Client: The target is the GrdX protein from Clostridia: MGHPFRCITNNPMLIDRGFTDLEYYETDVLELFRVVFQKVNCGYRLLTHPLTGSIRPDITPYKTVLLSGTAGTIDMESVTLIGKAIRYAEDLYRLRDIPVYKKWGKAAREDFQLIDLSIIERALEVEEMGK
The starting minibinder is: SLLYPLSVEGIKEEILHISKVLLKRKGVSRLLFGVVMELVRDIVKTFFTEDEQKELYEFLDEVEKEFYRRQ

Predicted complex (target, then binder):
């Protein structure tokens, strides 16, 4: 990575991967998105789309979002993107009596953790190659 | 841009990557991959234009066919 970034995650697989500004939250994906919304409204910019991985936020237990390392003026594209992701997740969470992500066994949880981590690592790889 | 896009190209790259990751995890059920692919289609339906959806659905069908061929 050519410049600092902030990593907001509920994925425990990221804890020991050497991220310098990692914030780990033991929450569901909707609450993680709400944390990201707060950061964006403090002037941090989204570096990855909150729906990265293209998996419904009520089904996957894990999500990681990268933000700019420093705050600046509020980025309205970031506000719009996270706002849409929150609304989408809220609508999906309302459809269920029991969260589906709580039904996954250990092996499936580990697969979702790996998918999430792999997508973030690939995004960082692509950014470095584009420079 | 560092933003990992929710775009046609971004979805294609993500799905190819997910497919490769899950193929390496021997014993991954057809059910899990099928669930993942349906969830991706739901995002595609929600956030992309009809023309983009058509292109993406064709691509997703090809990836899914190849995944089950290799299982």
């Amino acid at each position: 990575m050519g410049h600092p970034f902030r990593c907001i995650t509920n994925n425990p697989m990221l804890i020991d991967r050497g991220f310098t500004d990692l914030e780990y939250y033991e929450t569901d994906v909707l609450e993680l998105f709400r944390v990201v919304f707060q950061k964006v409204n403090c002037g941090y910019r989204l570096l990855t789309h909150p729906l990265t991985g293209s998996i419904r936020p009520d089904i996957t237990p894990y999500k990681t979002v990268l933000l700019s390392g420093t705050a600046g003026t509020i980025d309205m594209e970031s506000v719009t993107l996270i706002g849409k992701a929150i609304r989408y997740a809220e609508d999906l969470y309302r459809l269920r009596d029991i969260p589906v992500y709580k039904k996954w066994g250990k092996a499936a949880r580990e697969d979702f953790q790996l998918i999430d981590l792999s997508i973030i690592e690939r995004a960082l790889e692509v950014e470095e190659m584009g420079k | 841009s560092l933003l990992y896009p929710l775009s046609v190209e971004g979805i294609k790259e993500e799905i190819l990557h997910i497919s490769k990751v899950l193929l390496k995890r021997k014993g991954v059920s057809r059910l899990l991959f099928g669930v993942v692919m349906e969830l991706v289609r739901d995002i595609v339906k929600t956030f992309f234009t009809e023309d983009e959806q058509k292109e993406l659905y064709e691509f997703l069908d090809e990836v899914e066919k190849e995944f089950y061929r290799r299982q």

Consultant: Every structure and every effect on binding discussed here is a computed prediction, not a measurement.

Client: Does binding get worse or better with L to M at position 2 and R to K at position 25 of the binder?

Consultant: Most likely neither, by prediction, so the start remains our baseline. Both positions lie in loops. M2 extends the leucine's contact with target L47 to L46, T48 and H49. K25 keeps the salt bridge to target D111 but loses the arginine's contact with L114.

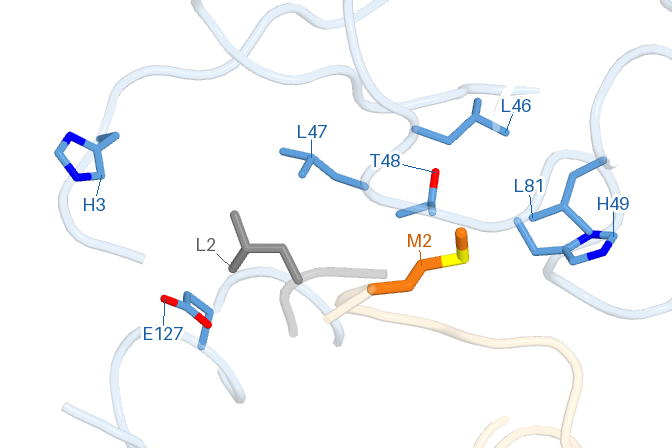
L to M at position 2 near target L46, L47 and H49, with the old side chain gray, the new one orange and target residues blue. Throughout, dashed lines are the polar contacts of just the one model drawn; the text goes by what most predictions agree on, which may be fewer bonds.

Client: If we change L to A at position 6 and E to H at position 13, do we lose affinity?

Consultant: Yes, predicted affinity falls, so the baseline stays. Originally, loop residue L6 rests against target H49, and E13 in the first helix grazes target R122. The variant cannot be placed reliably on the target, so contacts cannot tell us which substitution is responsible.

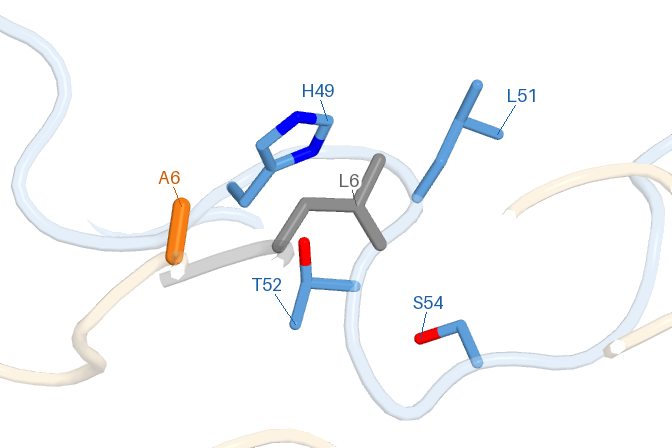
L to A at position 6, beside target H49 and L51.

Client: Tell me whether L to M at position 3 with L to D at position 39 binds better or worse than the baseline.

Consultant: Neither; modelled binding looks about equal, and we keep the leucines. Loop position 3 holds its hydrogen bond to target L47, which uses only backbone atoms. In the second helix, D39 meets target I55, R56 and I59 as leucine does, with no salt bridge despite its charge.

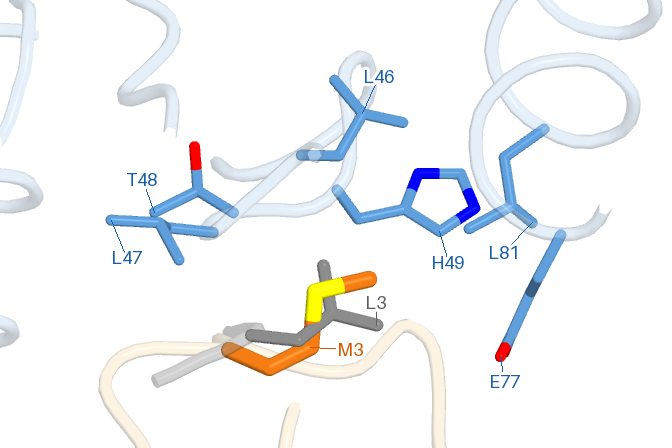
L to M at position 3, near target L47 and T48.

Client: Does E to S at position 14 leave binding intact?

Consultant: Yes, essentially untouched in the prediction, and the baseline stands. From the first helix, E14 touches target T52 and hydrogen-bonds to S54 and the backbone of G53. The shorter serine only brushes G53, so those bonds seem dispensable here.

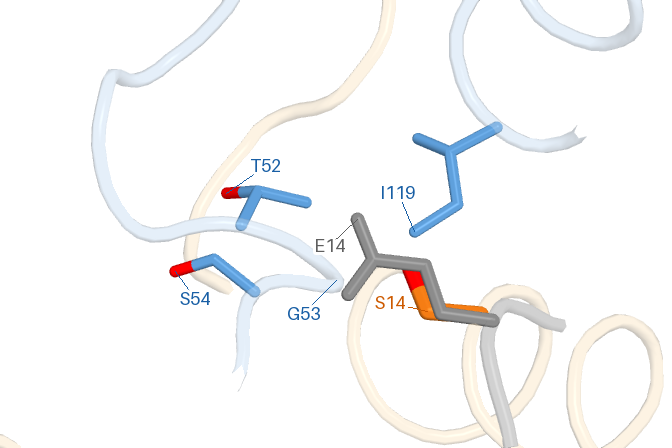
E to S at position 14, facing target T52, G53 and S54.

Client: Does binding get worse or better with L to S at position 39 alone?

Consultant: Far better, the prediction says, and this becomes the baseline. Serine still touches target I55, R56 and I59, and adds a hydrogen bond to the R56 backbone. A small side chain may let the second helix settle against this target loop, though this variant cannot separate size from hydrogen bonding.

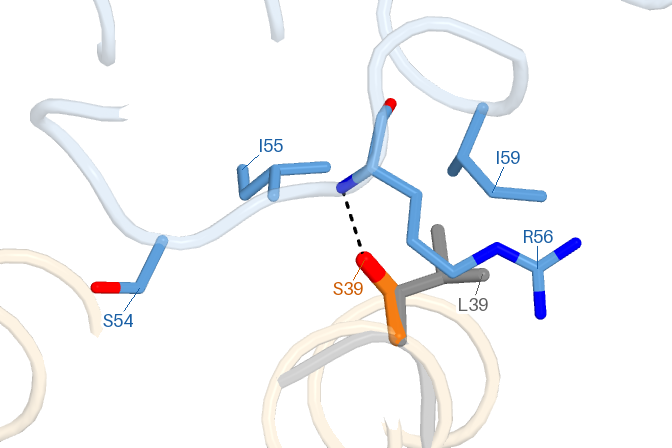
L to S at position 39, beside target I55, R56 and I59.

Client: If we change I to Q at position 18 and S to W at position 39, do we lose affinity?

Consultant: Yes, computed affinity falls sharply, and neither is kept. Q18, in the first helix, retains target I115 and adds I119, placing a polar group against hydrophobic residues. W39 loses the hydrogen bond to target R56 and the contact with I59. Crowding by tryptophan is plausible, but either substitution could contribute.

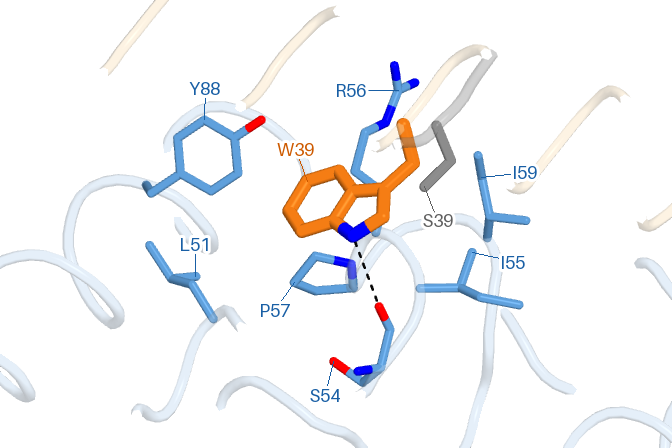
S to W at position 39, among target I55, R56 and I59.

Client: Tell me whether L to F at position 6 with S to A at position 39 binds better or worse.

Consultant: Neither; predicted binding is about equal, so L6 and S39 stay. F6 keeps target H49 and also reaches L51. A39 has the same neighbors as serine but lacks its hydrogen bond. Unless phenylalanine is compensating, smallness seems to matter more at position 39 than that bond.

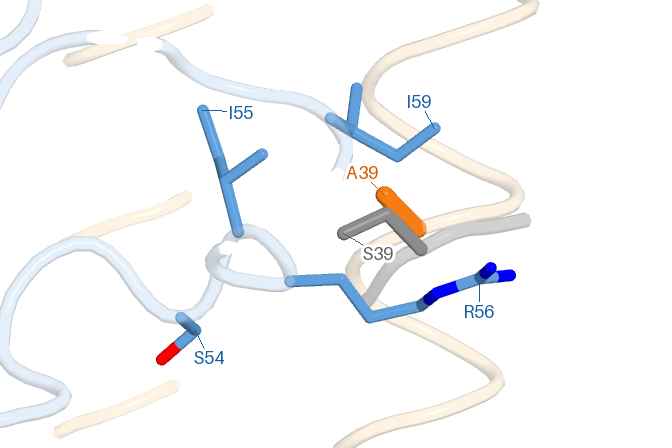
S to A at position 39, next to target I55, R56 and I59.

Client: With S39 in place, does E to S at position 14 leave binding intact?

Consultant: Yes, expected binding hardly moves, and E14 stays. Serine gives up the hydrogen bonds to target G53 and S54 and the contact with I119. Binder I18 picks up target I119, which may offset part of the loss.

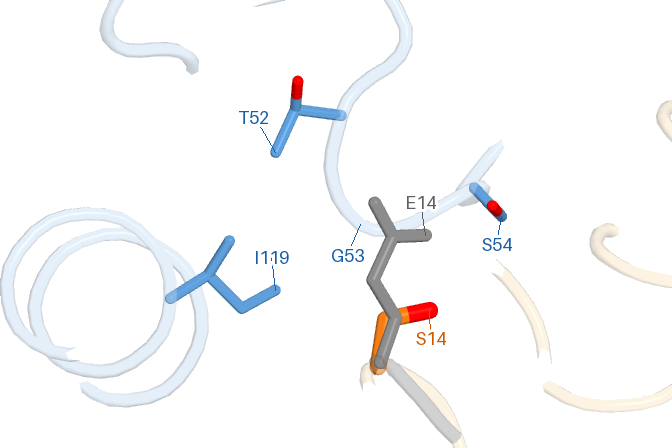
E to S at position 14, near target G53, S54 and I119.

Client: Is binding worse or better with H to I at position 17?

Consultant: Better, by prediction, and I17 joins the baseline. This first-helix position lies against target S118, I119 and R122. Isoleucine keeps those neighbors while giving up histidine's hydrogen bonds to S118, and binder I18 and V21 gain contacts with target I55 and I115, respectively. I infer that compact hydrophobic packing suits this target helix.

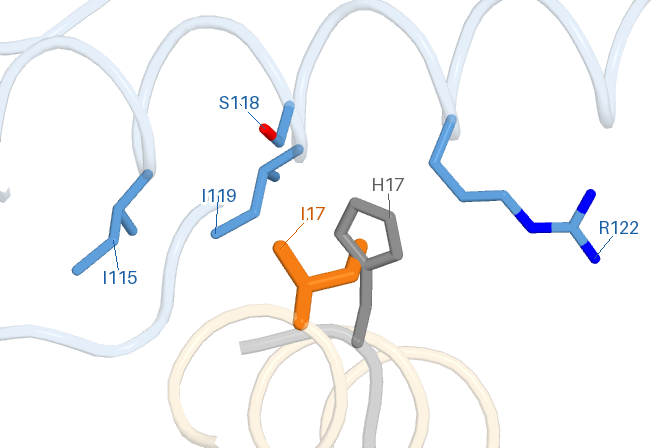
H to I at position 17, against target S118, I119 and R122.

Client: If we change L to H at position 6 and I to V at position 43, do we lose affinity?

Consultant: No, modelled affinity is kept, and the baseline is unchanged. H6 adds a hydrogen bond to its neighbor, target H49, and reaches L51. In the second helix, the shorter V43 loses target I55 but still meets S54, R56 and Y88. The effects may be small or may cancel.

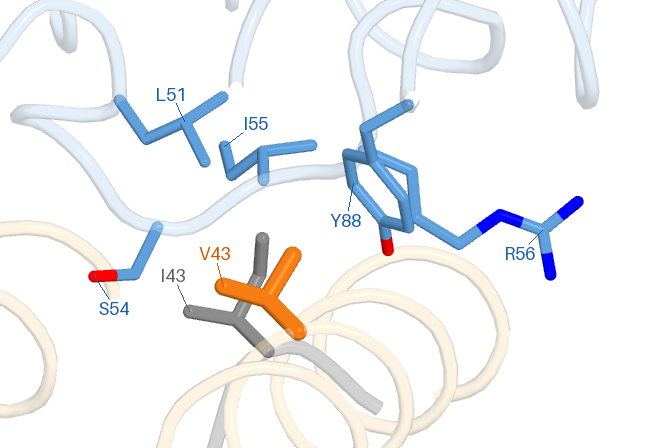
I to V at position 43, near target S54, I55, R56 and Y88.

Client: Tell me whether I to N at position 11 with V to N at position 21 binds better or worse.

Consultant: Neither; computed binding looks about the same, so neither is adopted. Both sit in the first helix. N11 turns a glancing contact with target S54 into a hydrogen bond. N21 lies against target L114 and I115 as valine does, suggesting that this spot can accept a modest polar side chain.

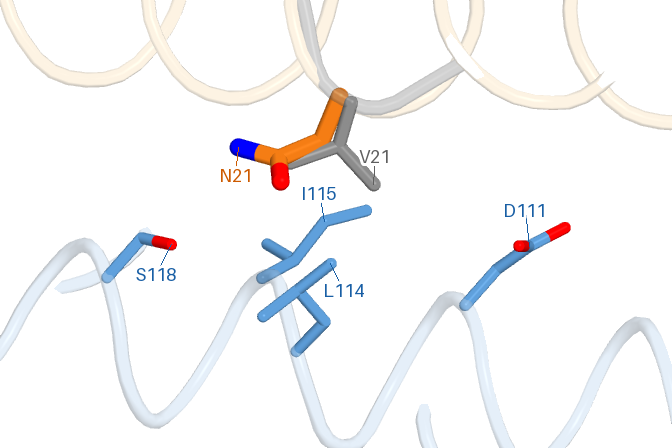
V to N at position 21, beside target L114 and I115.

Client: Does E to Y at position 13 leave binding intact?

Consultant: Yes, it is predicted to be essentially untouched, and E13 remains. In the baseline, the glutamate forms a salt bridge with target R122. Tyrosine rests against that arginine instead, so an aromatic contact apparently can stand in for the charge pair.

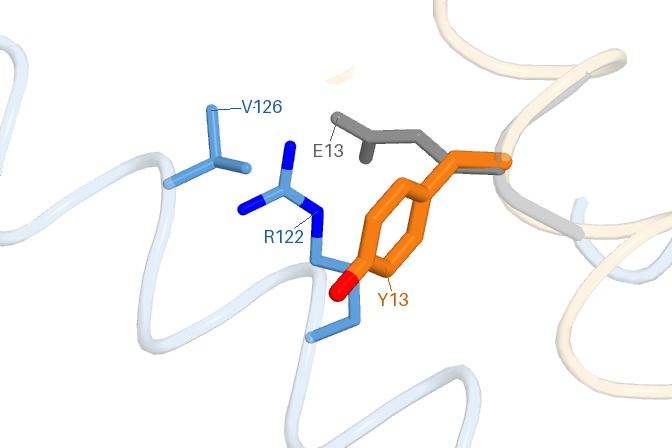
E to Y at position 13, near target R122 and V126.

Client: Does binding get worse or better with I to Y at position 17 and R to N at position 25?

Consultant: Far worse, by prediction, so both are dropped. Y17 keeps target S118 but loses I119 and R122, perhaps because the ring fits poorly. The short, neutral N25 loses the arginine's contact with target A107 and its salt bridge to D111. This variant alone cannot divide the blame.

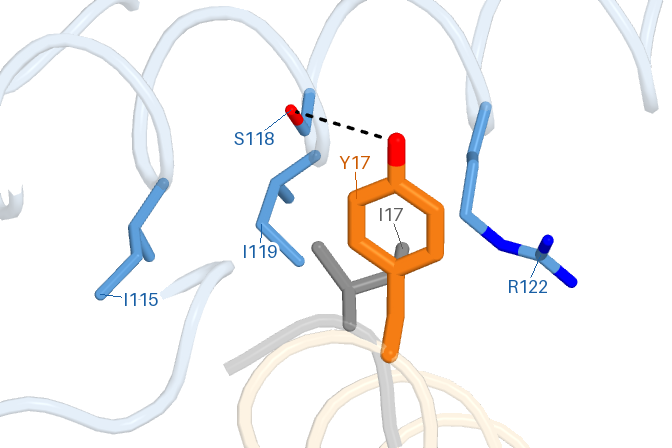
I to Y at position 17, facing target S118, I119 and R122.

Client: If we change R to P at position 25, do we lose affinity?

Consultant: No, expected affinity holds, though the baseline keeps R25. Proline makes no lasting contact with the target, but binder K24 takes over the salt bridge to target D111. The arginine thus looks replaceable, which casts suspicion on Y17 in the previous variant without proving it responsible.

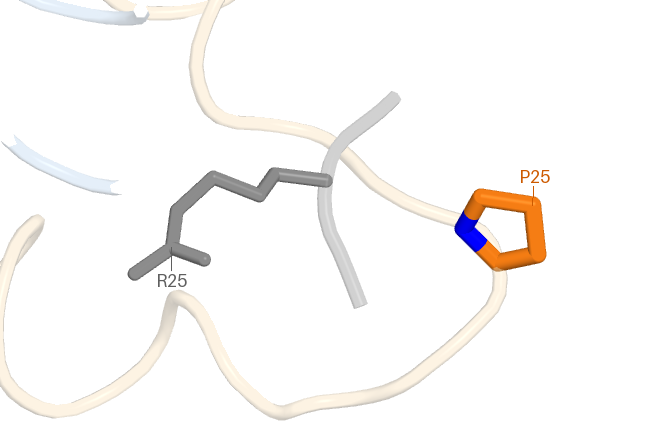
R to P at position 25, with the old binder laid onto the new pose and no target residue close enough to draw.

Client: Tell me whether L to Q at position 6 with V to Y at position 36 binds better or worse.

Consultant: Much worse in the prediction, and neither is kept. Q6 still touches target H49. In the second helix, V36 meets target I55 and F112; tyrosine loses F112 and hydrogen-bonds to the G53 backbone. Binder Y4 also loses its backbone bonds to target L47 and H49. The larger ring may shift the binder, although the glutamine could contribute.

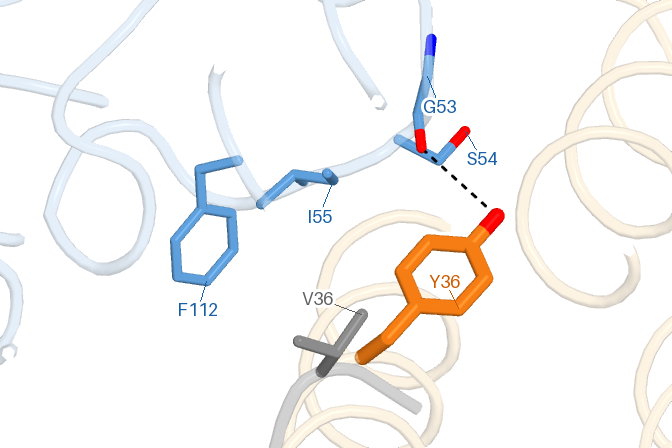
V to Y at position 36, among target G53, I55 and F112.

Client: Do E to Y at position 14 and T to W at position 46 leave binding intact?

Consultant: No, they impair modelled binding, so the baseline stands. Y14 gains target T52 but loses the hydrogen bonds to G53 and S54. W46, in the second helix, touches target Y88 as threonine does. Since serine at position 14 sheds the same bonds harmlessly, added bulk at either position is the likelier cause.

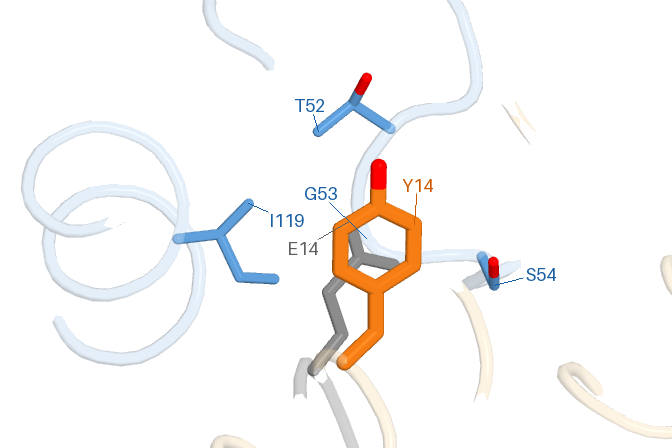
E to Y at position 14, beside target T52, G53 and S54.

Client: Is binding worse or better with I to A at position 15 and S to A at position 29?

Consultant: Better, the prediction says, and both are carried forward. Position 15, in the first helix, has no stable target contact before or after. Position 29, in the second, goes from none to grazing target D111. The contacts do not explain the gain. Alanine favors helices and might adjust the binder's own structure, but neither substitution can be credited alone.

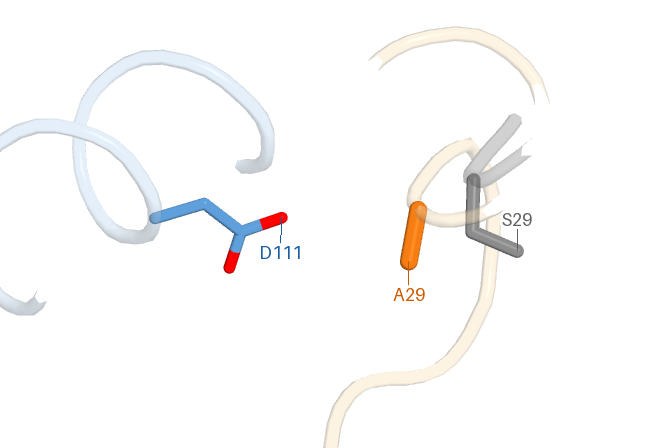
S to A at position 29, near target D111.

Client: Which design ranks best overall?

Consultant: The one combining A15, I17, A29 and S39, predicted to bind far better than the start, with a confidently modelled interface: SLLYPLSVEGIKEEALIISKVLLKRKGVARLLFGVVMESVRDIVKTFFTEDEQKELYEFLDEVEKEFYRRQ

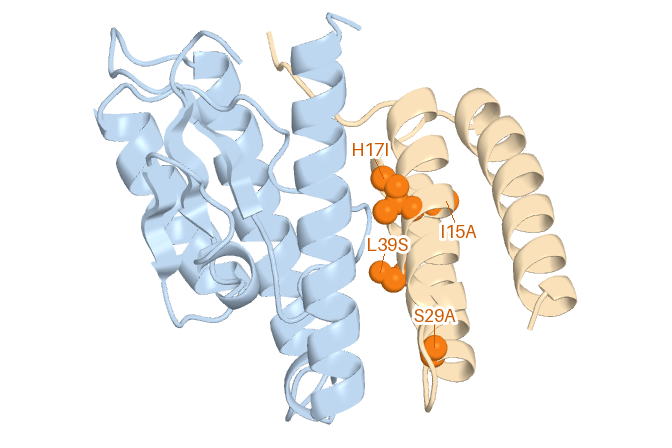
The whole final complex, with the target pale blue, the binder pale orange and side chains that differ from the start as orange spheres.

Client: What does this target want from a binder?

Consultant: The predictions favor an opening loop whose L3 and Y4 pair with the target backbone at L47 and H49, followed by two helices with largely hydrophobic contact faces. Binder I17, I18, V21 and L22 cover the target helix around I115 and I119. Binder L32, V35 and V36 meet target W104, F112 and I55, while I43, T46 and F47 gather around target Y88. Several of these are never varied, so their importance is inferred from contacts.

The clearest preferences are a small residue at position 39, serine or probably alanine, and a compact hydrophobic one at 17. Alanines at 15 and 29 help as a pair. The charged residues at 13, 14 and 25 each have a tolerated replacement, and extra contacts alone promise no gain. Above all, the predictions favor avoiding bulk on the helical contact faces: variants with tryptophan at 39 or 46, or tyrosine at 14, 17 or 36, all fare worse, though each carries a second substitution. They also disfavor A6 together with H13.